The target is a HypC/HybG/HupF family hydrogenase formation chaperone from Actinomycetes, and the starting design is a nanobody that sits against it using all three CDR loops and a little framework. Structures and changes in binding are all computational predictions, and none has been confirmed by measurement.

Target sequence: MCLGIPGQVIELVDTGPHLAKVEVNGIKRTISIRLLAEQNVVAGDWVLVHVGFAMAKIDQHEADLTLDAVKKMGQSYFDELDAFQSTAII

Starting nanobody: QVQLVEYGGGSVQAGGYLRLSCVASGSTSSIDLVGWYRQAPGKERELVASIFTTGIIKYADSVKGRFTISRDNAKNTVYLQMNSLKPEDTAVYYCAAFSAEDLPKEYWGQGTQVTVSS

This is the structural model for those sequences.
Amino acid sequence: MCLGIPGQVIELVDTGPHLAKVEVNGIKRTISIRLLAEQNVVAGDWVLVHVGFAMAKIDQHEADLTLDAVKKMGQSYFDELDAFQSTAII
Amino acid sequence: QVQLVEYGGGSVQAGGYLRLSCVASGSTSSIDLVGWYRQAPGKERELVASIFTTGIIKYADSVKGRFTISRDNAKNTVYLQMNSLKPEDTAVYYCAAFSAEDLPKEYWGQGTQVTVSS
């Protein structure tokens, strides 16, 4: 099961209570953190990203392991990165 | 615009089951994610289950193994099958639809009451 790609929260976006700018592999996009509204997401946190949404909050260790594993999966990694880069949010 | 209407709420005894439906109408092609939320008196609204158009599903820990979310694209309907109901499941259940296109948009139904008596 594809569970998303790790990204690091850069900042919360003032234009909405559930938006955050997230960096994946040097690429920054604004995504929805609505699914994590109860978890007090802050800058510096790591999240798993899928098609413009943050799905889960993860720690640095999990992010490092997940990123290493996802990169070894080849096509799945590129598919998630493409979806992230296609996010048109602000 | 998207309109959401919830069906299937009601009263049931503990151990029972209910099936909720969320029927979407309007410009539904932009919806990326549909979720069920609930709010008990005096508590904050919490996620129960969500389903992406890609098929990925997320459940709250408190309902895993008891609730199942599914969808019927032909009917623009998302279901929540609730089994092994507990009094703690008593709440108003809301359907929500989310779009990440451009600026994220959120659409909410008016809610349906679920009451589980011991």

Residues are numbered sequentially along each chain, not by an antibody scheme. In CDR2, Phe52 lies against the target's Leu35, His50, Val51, Phe53 and Met55, while Thr54, Ile56 and Lys58 meet target His50 or Met55. CDR1 and CDR3 converge on target Phe53, and CDR3 also reaches the target's Arg34, Leu19 and C-terminal tail. Each step mutates the nanobody and is compared with the reference, the best design so far, which is initially this one.

Step 1 puts glutamate in place of Ile56, phenylalanine in place of Lys58 and isoleucine in place of Ala100. In the reference, Ile56 packs against target His50, Lys58 hydrogen-bonds to the backbone of target Met55, and Ala100 touches target Phe53. Predicted affinity falls. The variant has no reliable placement, so its contacts are unknown, although phenylalanine cannot supply lysine's side-chain hydrogen bond.

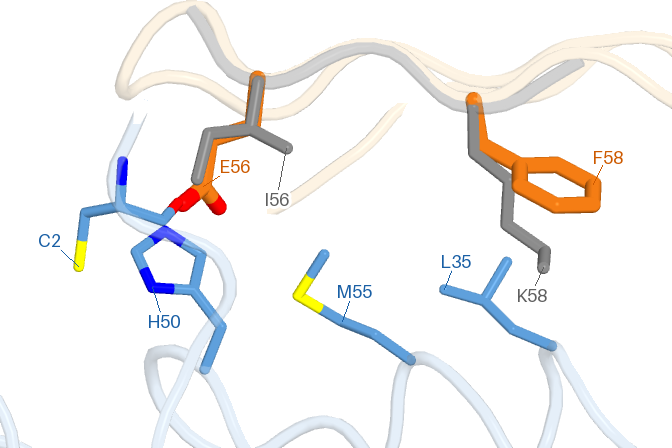
Phe58 and Glu56 overlaid on the reference pose near target His50 and Met55, with old side chains gray, new ones orange and target residues blue. In every panel, a dashed line is a polar contact in that particular model; only those that persist from model to model count as bonds in the text.

Step 2 changes CDR3, with lysine in place of Ser99, serine in place of Asp102 and isoleucine in place of Leu103. The first two old residues only graze target Phe53 and Ala88, respectively, while Leu103 rests on target Ile90. Predicted affinity is about the same, and the reference stays. The pose is uncertain, but these peripheral positions may tolerate change.

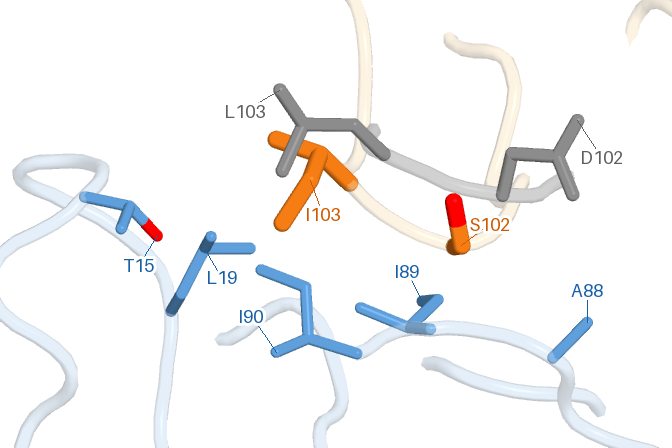
Ser102 and Ile103 overlaid on the reference pose near target Ala88, Ile89 and Ile90.

In step 3 the mutations are phenylalanine in place of Leu33, proline in place of Phe52 and tyrosine in place of Ser99. Leu33 of CDR1 contacts target Leu35 and Phe53, Phe52 spans the patch around them, and Ser99 brushes that same Phe53. The variant comes out behind in the prediction and has no dependable pose. Losing the broad aromatic ring at 52 is a plausible cause, though it is not isolated.

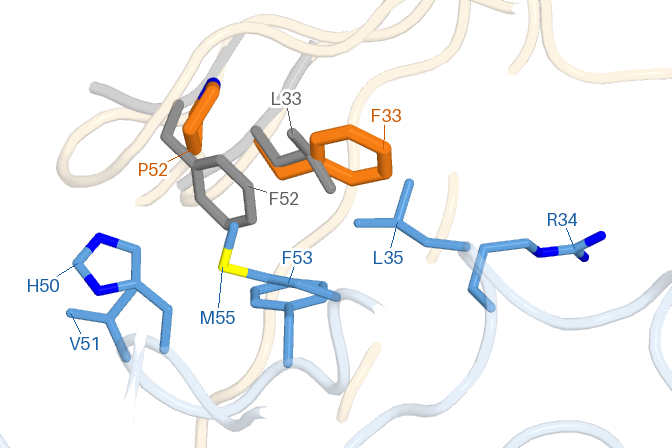
Pro52 and Phe33 overlaid on the reference pose near target Leu35, His50 and Phe53.

Step 4 tries isoleucine in place of Glu106, the CDR3 residue that forms a salt bridge with target Arg34. This design is expected to be a weaker binder. Its contacts cannot be read, but a hydrocarbon side chain offers arginine no countercharge, which probably explains the loss.

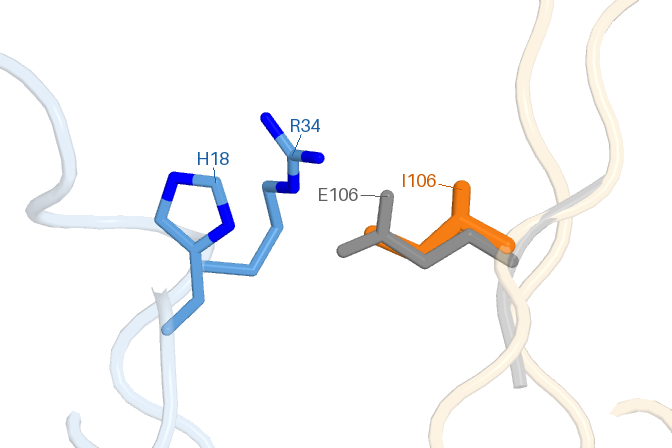
Ile106 overlaid on the reference pose near target His18 and Arg34.

Step 5 has histidine in place of Thr54, which both packs against and hydrogen-bonds to target His50. Predicted affinity is lower. The model gives no trustworthy arrangement; a bulkier ring may be unable to reproduce threonine's short-range fit.

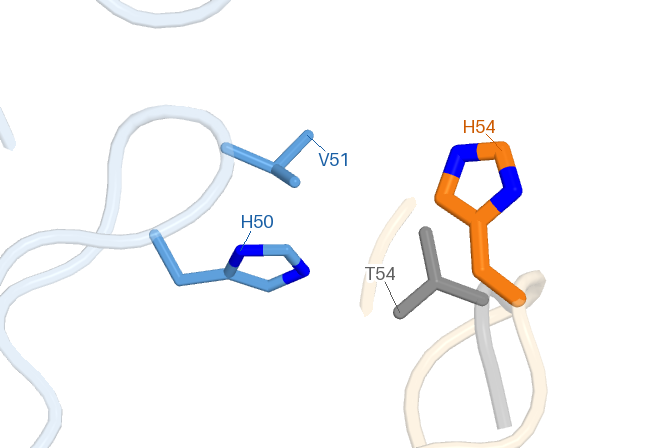
His54 in place of threonine, with target His50 and Val51.

Step 6 combines aspartate in place of Leu33, tyrosine in place of Phe52 and isoleucine in place of Pro104. Leu33 and Phe52 both touch target Leu35 and Phe53, and Pro104 lies on target Leu19. Predicted affinity falls, with the docking left unresolved. A charge and a hydroxyl could both be costly against a nonpolar patch, but their effects cannot be separated from the CDR3 mutation.

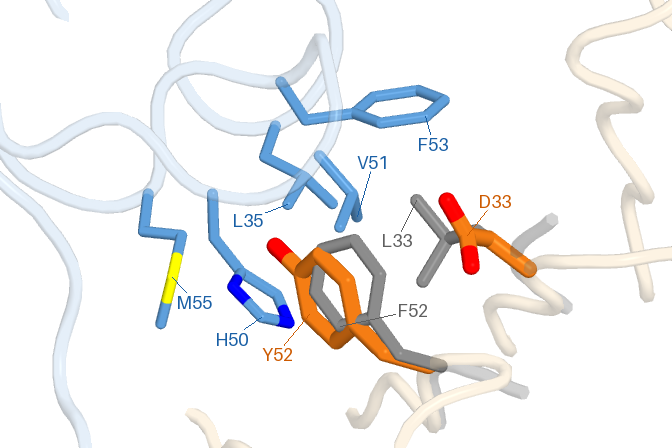
Tyr52 and Asp33 overlaid on the reference pose near target Leu35, Val51 and Phe53.

Step 7 takes glutamate in place of Ile56 on its own, changing a residue that leans on target His50. It comes out behind in the prediction. No firm pose emerges, but a flexible, charged side chain probably covers the histidine less well. This mutation may therefore account for some of the loss in step 1.

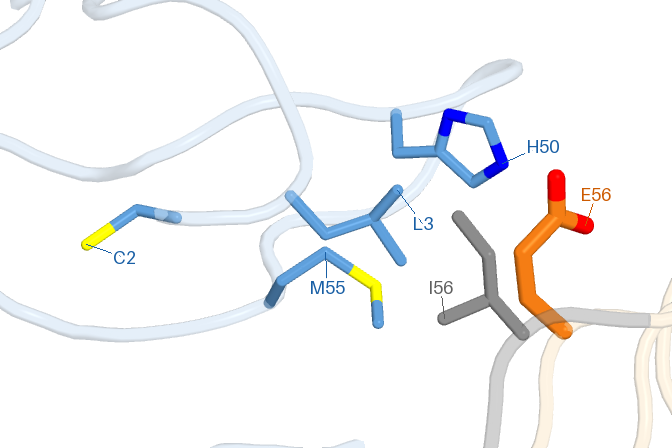
Glu56 in place of isoleucine, with target Cys2, His50 and Met55.

Step 8 introduces arginine in place of Ser50, a CDR2 residue in faint contact with target Leu35. The result is expected to be a weaker binder. Where the arginine goes is unclear, though a long cation may fit poorly beside that leucine and the neighboring target Arg34.

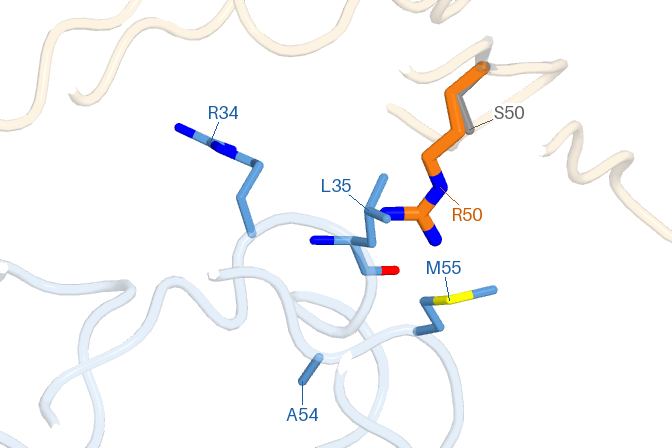
Arg50 overlaid on the reference pose near target Arg34, Leu35 and Met55.

Step 9 uses aspartate in place of Ser50, proline in place of Ala100 and aspartate in place of Glu106. The old residues meet the target at Leu35 (lightly), Phe53 and Arg34, respectively. Predicted affinity is lower, and the binding geometry is unsettled. Aspartate keeps the charge at 106 but may fall short of the arginine; either of the other mutations could also be responsible.

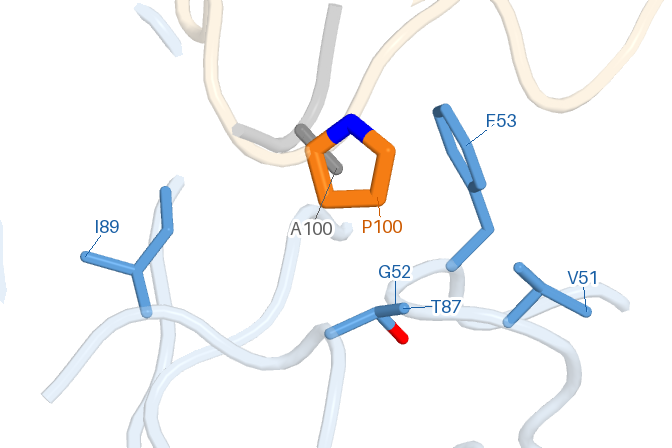
Pro100 in place of alanine, with target Gly52, Phe53 and Ile89.

Step 10 returns to the hydrogen bond with target His50, putting isoleucine in place of Thr54. Predicted affinity falls. There is no reliable pose to inspect, but isoleucine keeps threonine's branching and lacks its hydroxyl, which suggests that the polar contact matters.

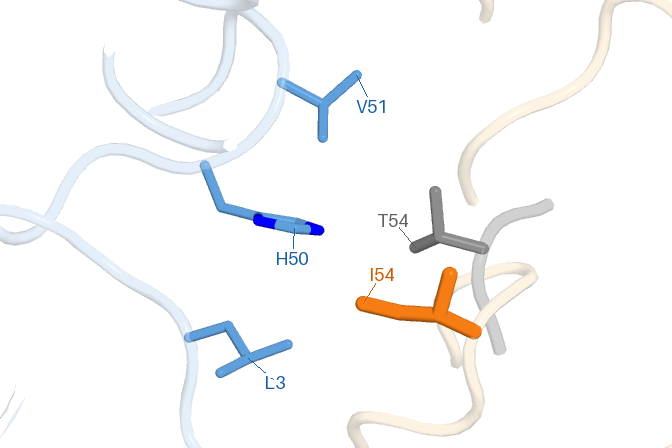
Ile54 in place of threonine, with target Leu3, His50 and Val51.

Step 11 tests tyrosine in place of Lys58, the hydrogen-bond partner of the target's Met55 backbone. The variant comes out behind in the prediction, without a well-defined placement. Tyrosine can donate a hydrogen bond, but its rigid ring may not deliver the donor where flexible lysine does. Phenylalanine in step 1 fits the same picture.

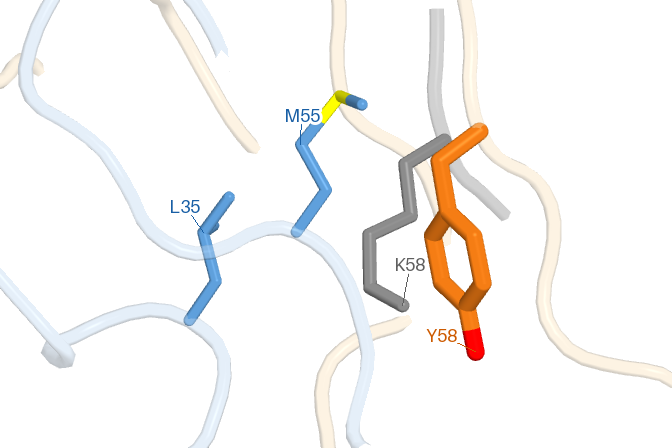
Tyr58 in place of lysine, with target Leu35 and Met55.

Step 12 has glutamine in place of Glu106, the partner of target Arg34. Predicted affinity is lower. The contacts remain uncertain, yet the comparison is informative because glutamine keeps nearly the same shape while losing the charge. Together with step 4, it points to the salt bridge as the useful feature.

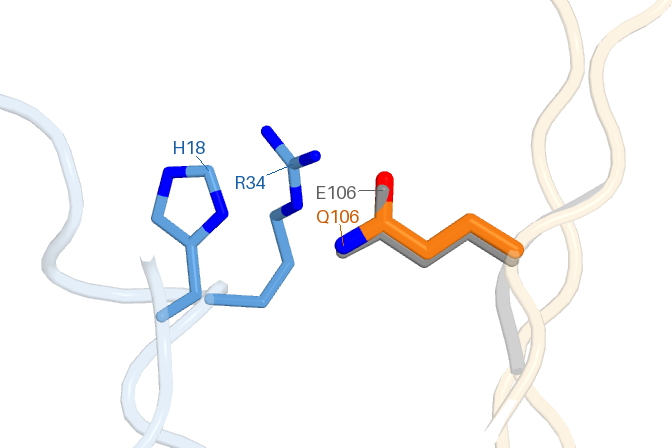
Gln106 overlaid on the reference pose near target His18 and Arg34.

Step 13 brings glutamate in place of Asp32, threonine in place of Leu33 and tyrosine in place of Phe98. All three old residues touch target Phe53; Leu33 also reaches target Leu35, and Phe98 target Arg34. This is expected to be a weaker binder, and it cannot be positioned with confidence. Reduced nonpolar packing around the target's ring is one possible reason.

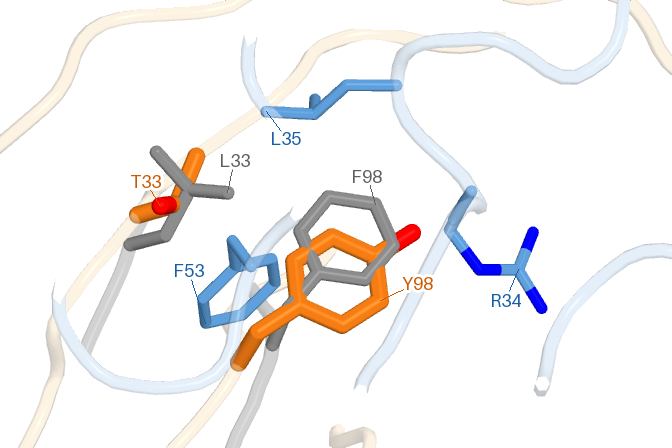
Tyr98 and Thr33 with target Arg34, Leu35 and Phe53.

Step 14 joins glutamine in place of Thr54, tyrosine in place of Ile56 and aspartate in place of Pro104. The first two old residues contact target His50, and the proline contacts target Leu19. Predicted affinity is essentially unchanged, so the reference is kept. With the pose in doubt, there are two readings: glutamine and tyrosine may preserve hydrogen bonding and packing, or a gain at one position may hide a loss at another.

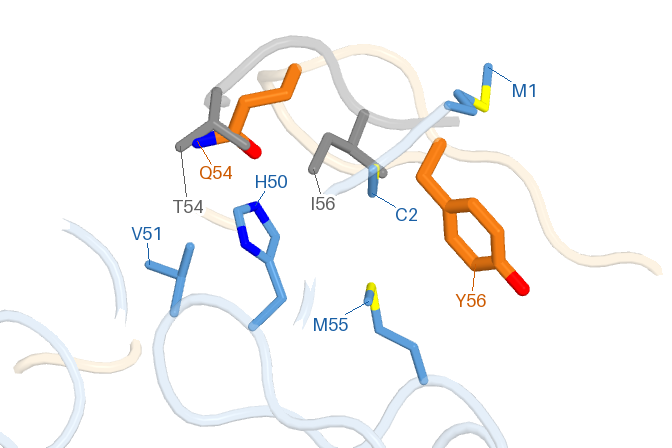
Tyr56 and Gln54 with target His50, Val51 and Met55.

Step 15 puts proline in place of Leu103, which rests on Ile90 at the target's C-terminus. Predicted affinity rises, and this variant becomes the reference. Pro103 has no consistent contact with the target, so its contacts do not explain the gain. Proline restricts the backbone and may favor a useful CDR3 shape.

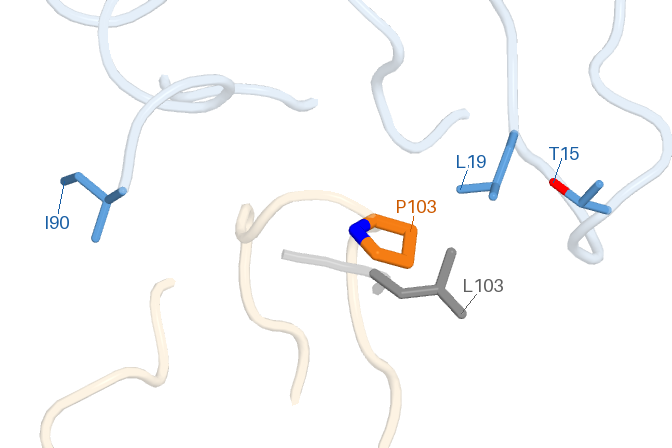
Pro103 in place of leucine, with target Thr15, Leu19 and Ile90.

Step 16 keeps Pro103 and adds asparagine in place of Asp32, arginine in place of Asp102 and aspartate in place of Pro104. In the current reference, Asp32 touches target Val51, Asp102 touches target Ala88, and Pro104 lies against target Leu19 and Ile31. Predicted affinity is much higher, and all three mutations are carried into the new reference.

Asn32 now contacts target Phe53 as well as Val51, Arg102 only skims target Ala88, and Asp104 packs against target Ile89. Unmutated nanobody residues gain contacts too. Pro103 settles on target Leu19, Glu101 makes a backbone-to-backbone hydrogen bond with target Ala88, and framework Leu47 forms a backbone hydrogen bond with target Glu38. The gain may come from CDR3 reseating against the target's tail, but no single mutation can take the credit. Asp104 also appeared in step 14, in different company and without a net predicted benefit.

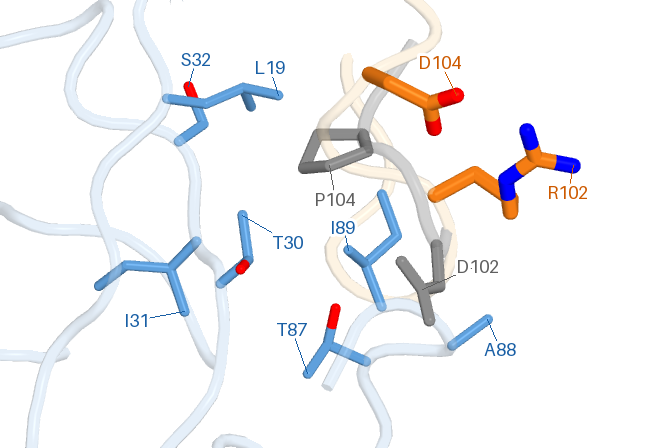
Asp104 and Arg102 with target Leu19, Ile31, Ala88 and Ile89.

Step 17 has leucine in place of Phe98, tryptophan in place of Glu101 and proline in place of Asp104. Phe98 packs against target Arg34 and Phe53, Glu101 holds the backbone bond to target Ala88, and Asp104 touches target Ile89. Predicted affinity falls sharply, so the reference stands.

Leu98 keeps the same partners, Trp101 lies on target Ser86 and Thr87 without the backbone bond, and Pro104 meets target Leu19 and Ala88. Arg102 packs on target Ala88 but also approaches target Arg29, a like charge. Farther away, Asn32 loses target Val51, Leu33 loses target Leu35, and Leu47 loses its bond to target Glu38. Such scattered losses suggest that the whole nanobody shifts, at a cost the tryptophan's new packing does not repay.

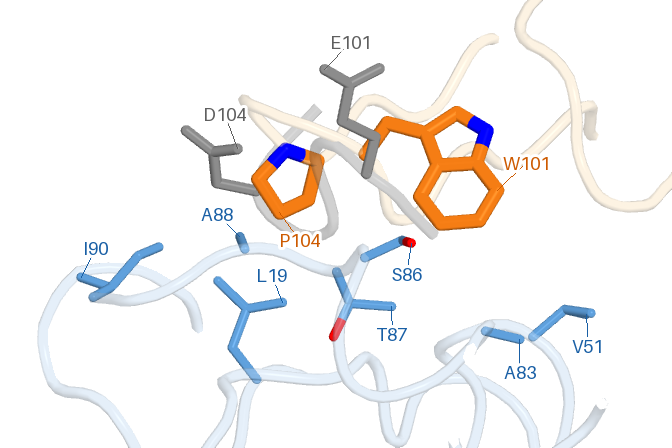
Trp101 and Pro104 with target Leu19, Ser86, Thr87 and Ala88.

Step 18 combines alanine in place of Ser50, histidine in place of Ile56 and arginine in place of Asp104. These old residues touch the target at Leu35 (slightly), His50 and Ile89, respectively. The variant comes out far behind in the prediction and has no credible pose. Reversing the charge at 104 could disturb CDR3, but the CDR2 mutations may contribute too.

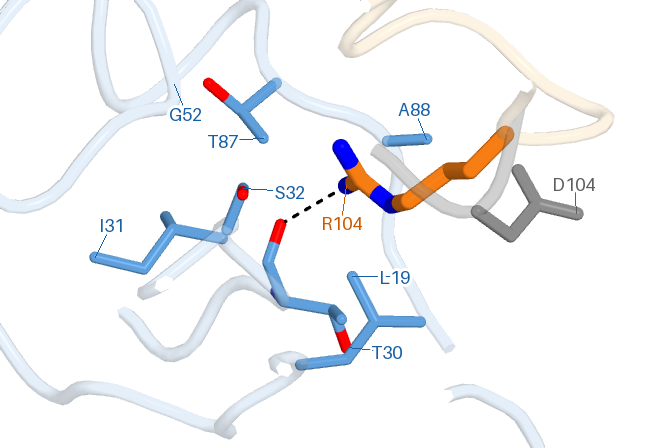
Arg104 in place of aspartate, with target Leu19, Ile31 and Ala88.

The best design overall is the one from step 16, carrying Asn32, Arg102, Pro103 and Asp104. It is expected to be a much stronger binder than the starting nanobody, although its modelled interface is only moderately certain.

Final nanobody: QVQLVEYGGGSVQAGGYLRLSCVASGSTSSINLVGWYRQAPGKERELVASIFTTGIIKYADSVKGRFTISRDNAKNTVYLQMNSLKPEDTAVYYCAAFSAERPDKEYWGQGTQVTVSS

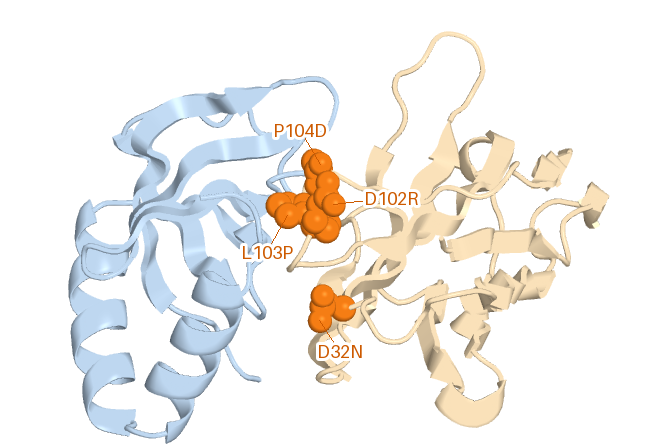
The final complex, with the target pale blue, the nanobody pale orange and side chains that differ from the start shown as orange spheres.

Against this target, the predictions favor nonpolar cover for the patch around its Leu35, Val51 and Phe53, supplied here by the nanobody's Leu33, Phe52, Phe98 and Ala100, although those positions were only changed in combinations. Single mutations give firmer support to the polar contacts: glutamate at 106 for target Arg34, lysine at 58 for the target's Met55 backbone, and a hydrogen-bonding residue such as threonine at 54 for target His50, with uncharged packing beside it at 56.

The predicted gains come with proline at 103, which in the final design lies against the target's Leu19, Ile31, Ser32 and Ile89, and then with Asn32, Arg102 and Asp104 as a set, accompanied by a backbone bond from Glu101 to target Ala88. The predictions disfavor removing the charge at 106, aromatic rings at 58, histidine or isoleucine at 54, glutamate at 56 and arginine at 50. They also argue for keeping the reshaped CDR3 intact, since both combinations that alter it fare much worse.